# A Three-Helix Minibinder Against a MoaD/ThiS Family Protein

The target is a MoaD/ThiS family protein from a Nitrososphaeria archaeon, possibly one domain of a longer chain. Proteins of this family are typically small sulfur carriers with a ubiquitin-like fold.

Target sequence: MVSRVLIVQLYGHLRRDASSQYLEIRLGEKKPLIAALNLLPESVRRQILDERGGIRPGFLILVNDVDARTVHGYEVEVSDSDRIVIVPMIHGGGN

Starting minibinder, 64 residues: DFEELLKILKNIAKGAKDPERFRRIARTFKRSFKEGEKSKSEEEAYKLFKEEVIALEQMIEEEQ

Computed backbone of the complex, before any changes:
């Protein structure tokens, strides 16, 4: 019997801050992407989410290697066995 | 030019350990660009696409 988990794969400074390229989160049921991101360790979560619970600008987020932005407002659900990839976009061009 | 950036991205992906994965991701960026043009503006879509190219390049570097 193999337990299913959500895989969150981190790159750049997120990878270094978490001291791991990936994290495993057991959801138990489908959750909105934002809810799943709130389960991340605070050291990573604070960098990705603002105080209102929105995704900060400057991150590429893929759900199963699909750009989550193509879903209106990141309104995608994730479940155990899914993979989220989070990449900080190094260039800060402003907003 | 959007199509030229997409070609550059696909060429960079050829050097990755898993080129098919990065080609798949590149196609999602093209899809995101087209949807961004329709929902917001061409200018904003180009800005986001450039940021995505930089992010993908970082992913490939970390997997080398």
């Amino acid at each position: 019997m193999v337990s299913r988990v959500l895989i969150v794969q981190l790159y750049g400074h997120l990878r270094r801050d978490a001291s791991s390229q990936y994290l495993e989160i057991r959801l138990g049921e489908k959750k909105p992407l934002i809810a799943a991101l709130n389960l991340l360790p605070e050291s990573v979560r604070r960098q990705i989410l603002d105080e209102r619970g929105g995704i900060r600008p400057g991150f590429l987020i893929l759900v199963n290697d699909v750009d989550a932005r193509t879903v209106h407002g990141y309104e995608v659900e994730v479940s155990d066995s899914d993979r989220i990839v989070i990449v900080p976009m190094i260039h800060g061009g402003g907003n | 030019d959007f199509e030229e950036l997409l070609k550059i991205l696909k060429n960079i992906a050829k050097g990755a350990k898993d080129p098919e994965r990065f080609r798949r991701i590149a196609r999602t960026f093209k899809r995101s660009f087209k949807e961004g043009e329709k929902s917001k503006s061409e200018e904003e879509a180009y800005k986001l696409f450039k940021e995505e190219v930089i992010a993908l390049e970082q992913m490939i570097e970390e997997e080398q």

The structures and the outcomes here are all computed; nothing has been tested in the laboratory.

The starting design lays helices 2 and 3 on the target, while helix 1 makes no listed contact. On helix 3, binder Met59 and Ala55 meet a nonpolar patch that includes target Leu60, Leu62, Val85 and Val87. Charged groups surround it. Binder Arg21 and Arg24 pair with target Asp65, binder Glu52 with target Arg69, and binder Glu62 with target Arg15. Each candidate below is a swap, or a set of swaps, made on the current lead.

## E62N

As for E62N, the binder is predicted to end up binding about as well as before, so the starting design remains the current lead. Glu62, late in helix 3, rests against target Tyr11, hydrogen-bonds to the backbone of target Gly12 and forms a salt bridge with target Arg15. Asn62 keeps the Tyr11 contact and hydrogen-bonds to Arg15. That polar contact probably makes up for much of the lost charge pairing. Elsewhere, binder Glu51 gains contact with target His91.

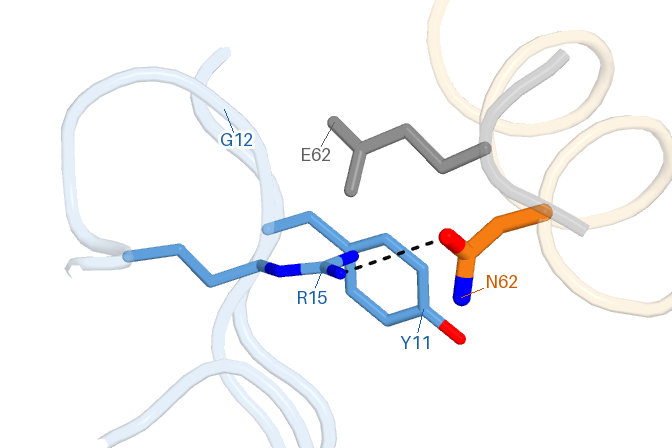
Close-up of E62N, with the old side chain in gray, the new one in orange and target Tyr11, Gly12 and Arg15 in blue. These views use one predicted model apiece and draw its polar contacts as dashes; the text counts only contacts that most of the models share.

## I25G + F29K + A55L + E62A

By the model's reckoning, the I25G + F29K + A55L + E62A variant is a much weaker binder than the current lead, which stays in place. In the lead, Ile25 touches target Leu62 and Asp65, Phe29 touches target Leu60, Ala55 sits on target Leu60 and Val87, and Glu62 holds Arg15. The variant has no reliable predicted placement, so its new contacts are unknown. A likely contributor is the charged Lys29 replacing a nonpolar ring near Leu60, but the four swaps are not separated.

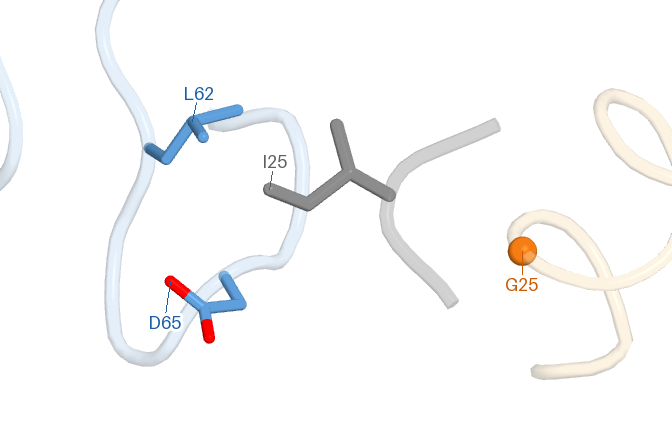
Close-up of I25G, the variant laid onto the earlier design's pose, with target Leu62 and Asp65.

## E51A + E52V

E51A + E52V and its predicted consequence for complex formation with the target: a large loss. The lead is unchanged. On helix 3, Glu51 sits against target Met89, while Glu52 touches Leu60 and pairs with Arg69, despite lying near the like-charged Asp67. Neither Ala nor Val can form that salt bridge, which may explain part of the drop. The model cannot place this variant with confidence, and the two swaps share the result.

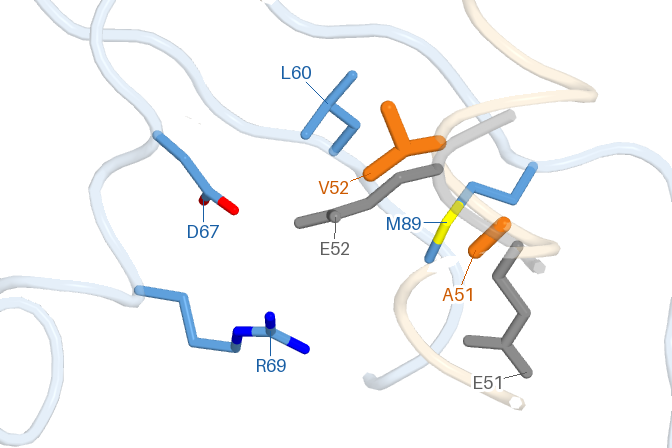
Close-up of E51A and E52V, the variant laid onto the earlier design's pose, with target Leu60, Asp67, Arg69 and Met89.

## K47R + E62R

The predicted effect of K47R + E62R on binding, judged against the current lead, is a reduction, and the lead is kept. Lys47 has no steady contact with the target. Glu62 is the residue paired with target Arg15, and Arg62 would bring positive charge toward positive charge there, a plausible source of the loss. With no trustworthy pose for the variant, that remains an inference.

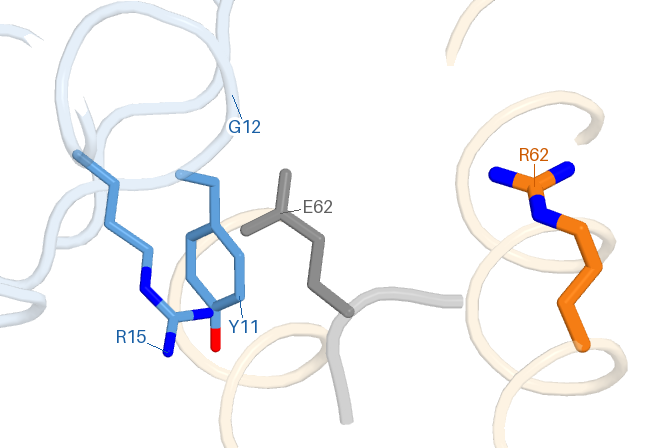
Close-up of E62R, the variant laid onto the earlier design's pose, with target Tyr11, Gly12 and Arg15.

## R23A + F49L

Per the model, R23A + F49L probably enhances recognition of the target, and this candidate becomes the current lead. Position 23 is in helix 2 and position 49 in helix 3. Neither has a steady target contact before or after the change, so the interface does not explain the gain, and the two swaps cannot be told apart.

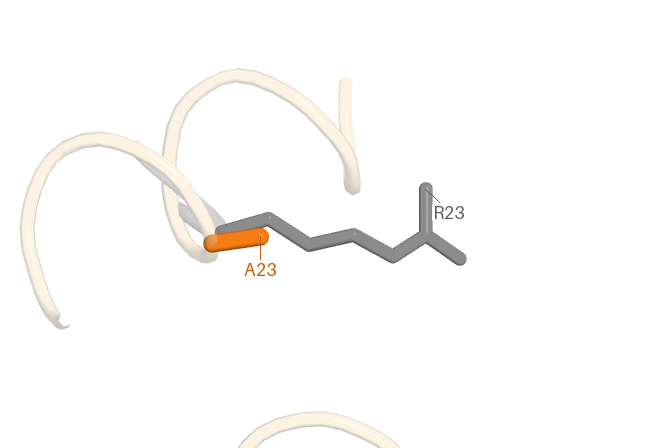
Close-up of R23A, where no target residue is close enough to be drawn.

## E51D + E62N

Following E51D + E62N, the target is predicted to be bound much worse than by the current lead, which carries on. Asp51 keeps the negative charge of Glu51 on a shorter side chain near target Met89. Asn62 replaces the partner of target Arg15. Since E62N alone was neutral on the starting design, suspicion falls on E51D or on the pairing. The variant's position on the target is too uncertain to settle which.

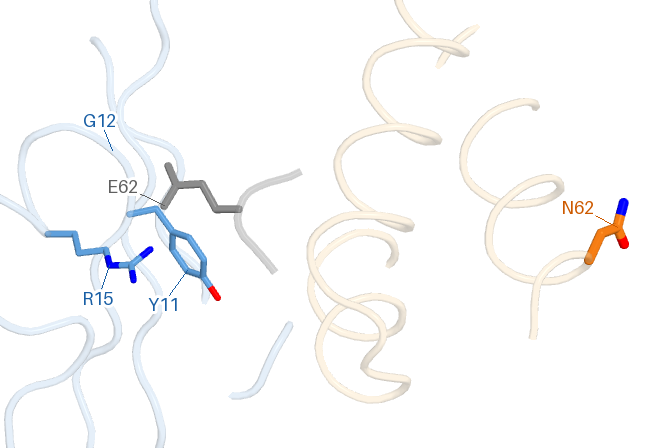
Close-up of E62N, the variant laid onto the earlier design's pose, with target Tyr11, Gly12 and Arg15.

## E35L + E63K

As for E35L + E63K, the binder is predicted to end up binding far worse, and the lead does not move. Glu35, at the end of helix 2, only grazes target Arg69, Thr70, Val71 and His72. Glu63, just past helix 3, hydrogen-bonds to target Tyr11 and lies against it. Leu35 gives up a negative charge near Arg69, which may hurt, while Lys63 reverses the charge beside Tyr11. Neither share is isolated, and the new contacts cannot be read.

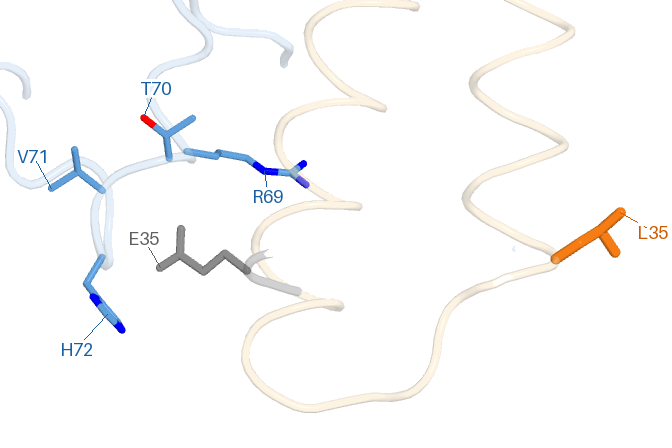
Close-up of E35L, the variant laid onto the earlier design's pose, with target Arg69, Thr70, Val71 and His72.

## E35T + M59I

By the model's reckoning, the E35T + M59I variant is a far weaker binder than the current lead, which is retained. Met59 is central to helix 3's contact, touching target Tyr11, Val85 and Val87. Ile59 is also nonpolar but has a shorter, branched side chain, so it may fill the space less well. Thr35 also removes the charge near Arg69. The predicted pose is too unsure to divide the blame.

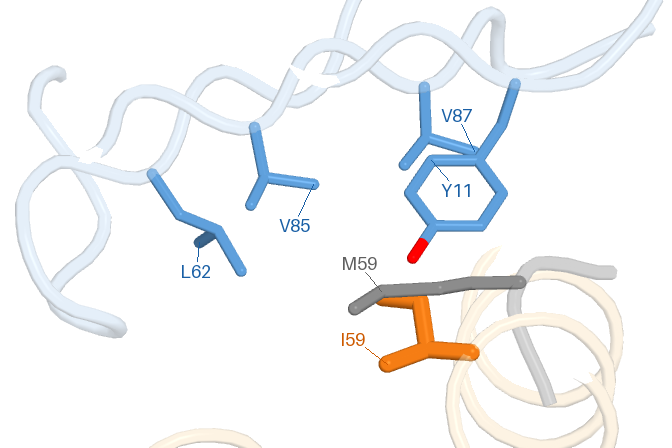
Close-up of M59I, with target Tyr11, Leu62, Val85 and Val87.

## T28N + E52Y

T28N + E52Y and its predicted consequence for complex formation with the target: a gain, which makes it the current lead. Thr28 hydrogen-bonded to the backbone of target Asp67; Asn28 does so to the backbone of target Asp65 instead. Tyr52 gives up Glu52's salt bridge with Arg69, but it touches Leu60 and hydrogen-bonds to Asp67. Replacing a like charge near Asp67 with a neutral, aromatic side chain probably helps. The binder also shifts, and Arg21 gains a hydrogen bond to target Gln9, so the credit stays shared.

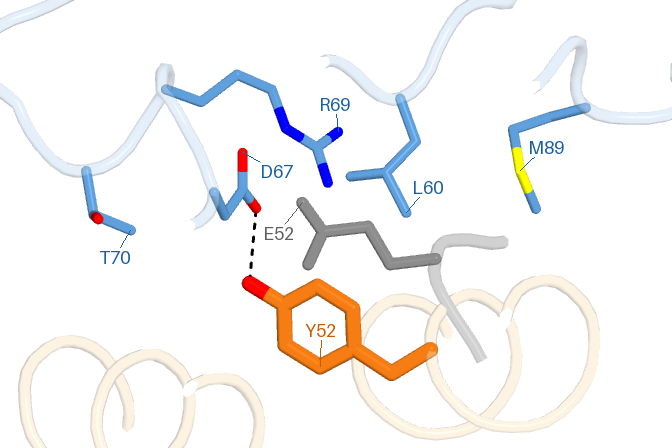
Close-up of E52Y, with target Leu60, Asp67, Arg69, Thr70 and Met89.

## M59K

The predicted effect of M59K on binding, judged against the current lead, is a severe reduction, and the lead stands. Here the swap is alone. Met59 lies on target Tyr11, Leu62 and Val87, and Lys59 brings a positive charge to that largely nonpolar patch, probably at a high cost. No dependable pose shows where the lysine would go.

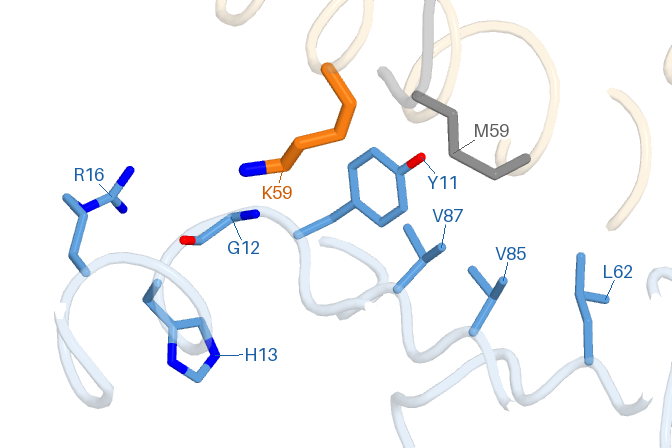
Close-up of M59K, the variant laid onto the earlier design's pose, with target residues including Tyr11, Leu62, Val85 and Val87.

## Q64D

Per the model, Q64D probably enhances recognition of the target, and it is carried forward as the current lead. Gln64, the last residue, has no steady contact. Asp64 comes only marginally near target Gln21. The swap is isolated, but so slight a contact does not account for the gain.

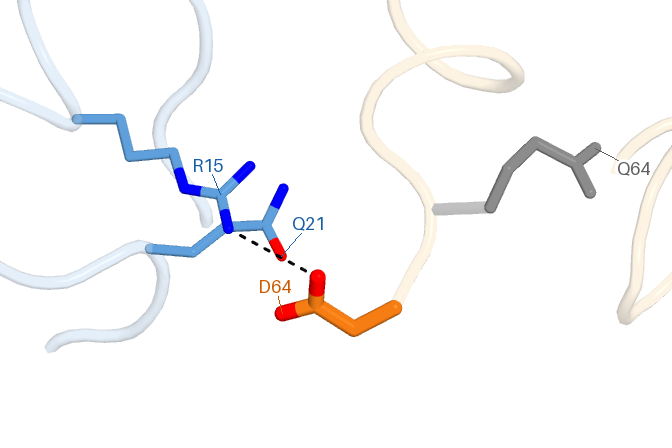
Close-up of Q64D, the old binder laid onto the new pose, with target Arg15 and Gln21.

## R21M + D64K

Following R21M + D64K, the target is predicted to be bound far worse than by the current lead, which is unchanged. Arg21, early in helix 2, hydrogen-bonds to target Gln9 and forms a salt bridge with target Asp65. Met21 can do neither and only skims Tyr11 and Asp65, a likely cause of much of the loss. Phe29 also loses Leu60 and Leu62. Lys64 has no steady contact, though it undoes the favorable Asp64, so its share is open.

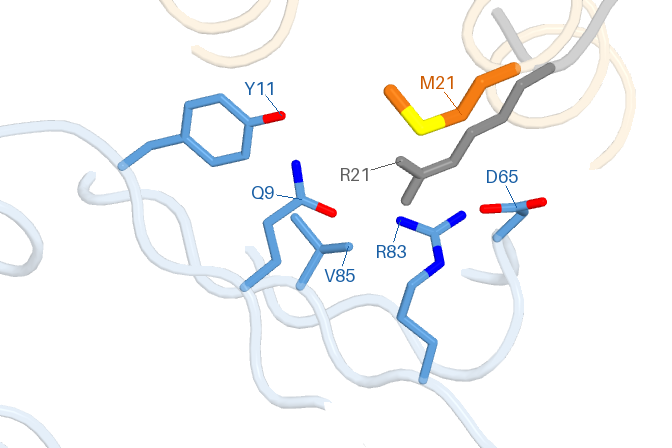
Close-up of R21M, with target Gln9, Tyr11, Asp65, Arg83 and Val85.

## A16S + I54A

As for A16S + I54A, the binder is predicted to end up binding worse, and the lead holds. Position 16, in a loop, has no steady contact either way. Ile54, on helix 3, sits against target Met89, whereas the smaller Ala54 hardly reaches it. That lost nonpolar contact is the likelier reason.

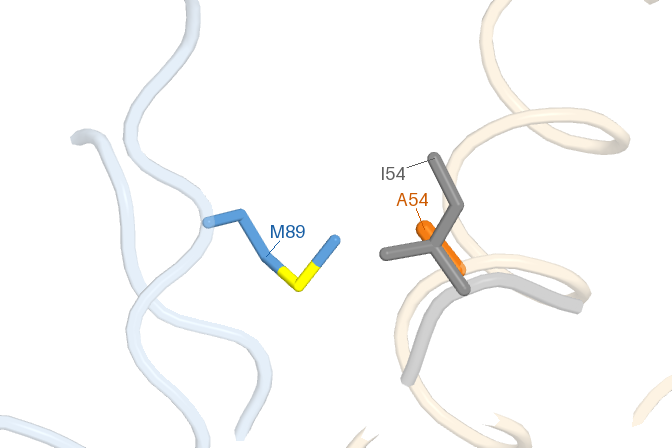
Close-up of I54A, with target Met89.

## I25V + E51S + I54M + E62D

By the model's reckoning, the I25V + E51S + I54M + E62D variant is a weaker binder than the current lead, which remains. Val25 still touches target Asp65. Ser51 loses Glu51's salt bridge with Arg69 and most of its contact with Met89, and Met54 loses steady contact altogether. Asp62 keeps Tyr11 and the Arg15 salt bridge but not the hydrogen bond to the Gly12 backbone. These losses together may explain the result; no single swap can be blamed.

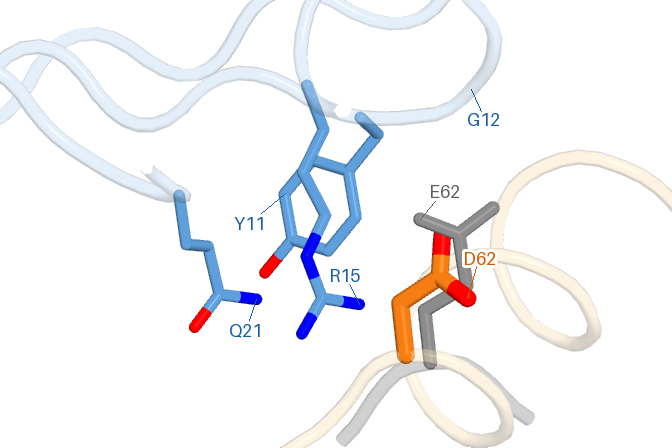
Close-up of E62D, with target Tyr11, Gly12, Arg15 and Gln21.

## G36R

G36R and its predicted consequence for complex formation with the target: no real difference, so the lead is not replaced. Gly36, at the end of helix 2, touches nothing steadily. Arg36 forms a salt bridge with target Asp67 but lies near the like-charged Arg69, and Glu51 loses its own salt bridge with Arg69. Gain and loss may roughly cancel.

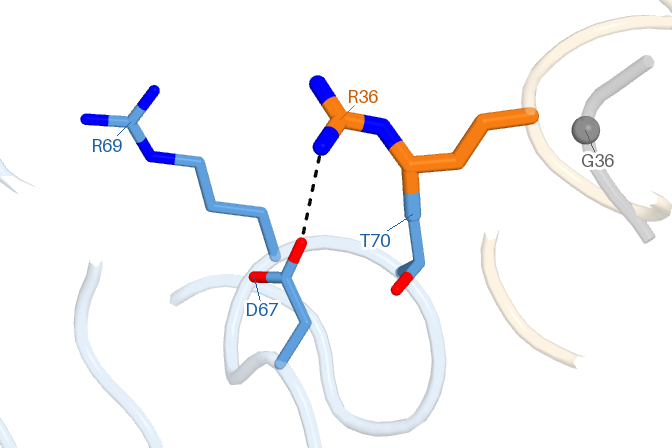
Close-up of G36R, with target Asp67, Arg69 and Thr70.

## K10E + F29M + G36R + E51T

The predicted effect of K10E + F29M + G36R + E51T on binding, judged against the current lead, is an improvement, and this candidate takes over as lead. Arg36 again pairs with Asp67 and now also lies against Arg69 and Thr70, which Glu35 touches too. Thr51 keeps Met89 without the Arg69 salt bridge. Met29 only brushes Leu60, and position 10 has no steady contact. G36R alone was neutral, so the gain probably needs the other swaps, though which ones is unresolved.

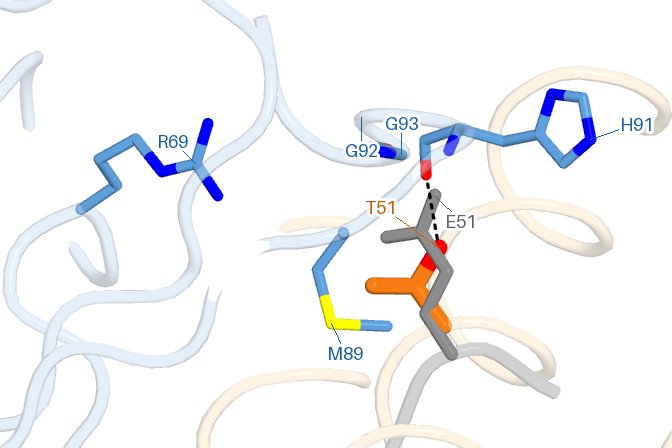
Close-up of E51T, with target Arg69, Met89, His91, Gly92 and Gly93.

## The best design

The last candidate is the overall best, and it is predicted to bind far better than the starting design.

Final sequence: DFEELLKILENIAKGAKDPERFARIARNMKRSFKEREKSKSEEEAYKLLKTYVIALEQMIEEED

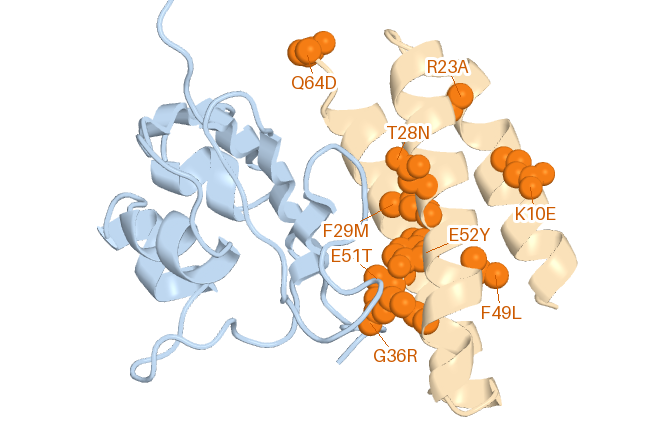
The whole final complex, target in pale blue and binder in pale orange, with side chains that differ from the start as orange spheres.

## What this target wants from a binder

The predictions favor a nonpolar center ringed by matched charges. Position 59 is the clearest case: methionine suits target Tyr11, Leu62 and Val87, and lysine alone is very costly. Isoleucine also appears in a losing pair, so shape may matter as well. Position 54 seems to want isoleucine against Met89, and position 29 a nonpolar side chain, though only combined swaps support either.

Around that center, the predictions favor arginine at 21 for Gln9 and Asp65, and an acid or asparagine at 62 for Arg15. Arginine at 62 looks unwise. Asparagine at 28 and tyrosine at 52 work well as a pair near Asp65 and Asp67. Arginine at 36 can reach Asp67, but helps only in company. Glutamate at 35 looks worth keeping, since both replacements fall in losing pairs.

Position 51 resists a simple rule: threonine sits in a winning set, while alanine, aspartate and serine sit in losing ones. Aspartate at 64 is favored on its own, for reasons the contacts do not reveal. Above all, avoid placing charge on the nonpolar patch or like charge beside Arg15.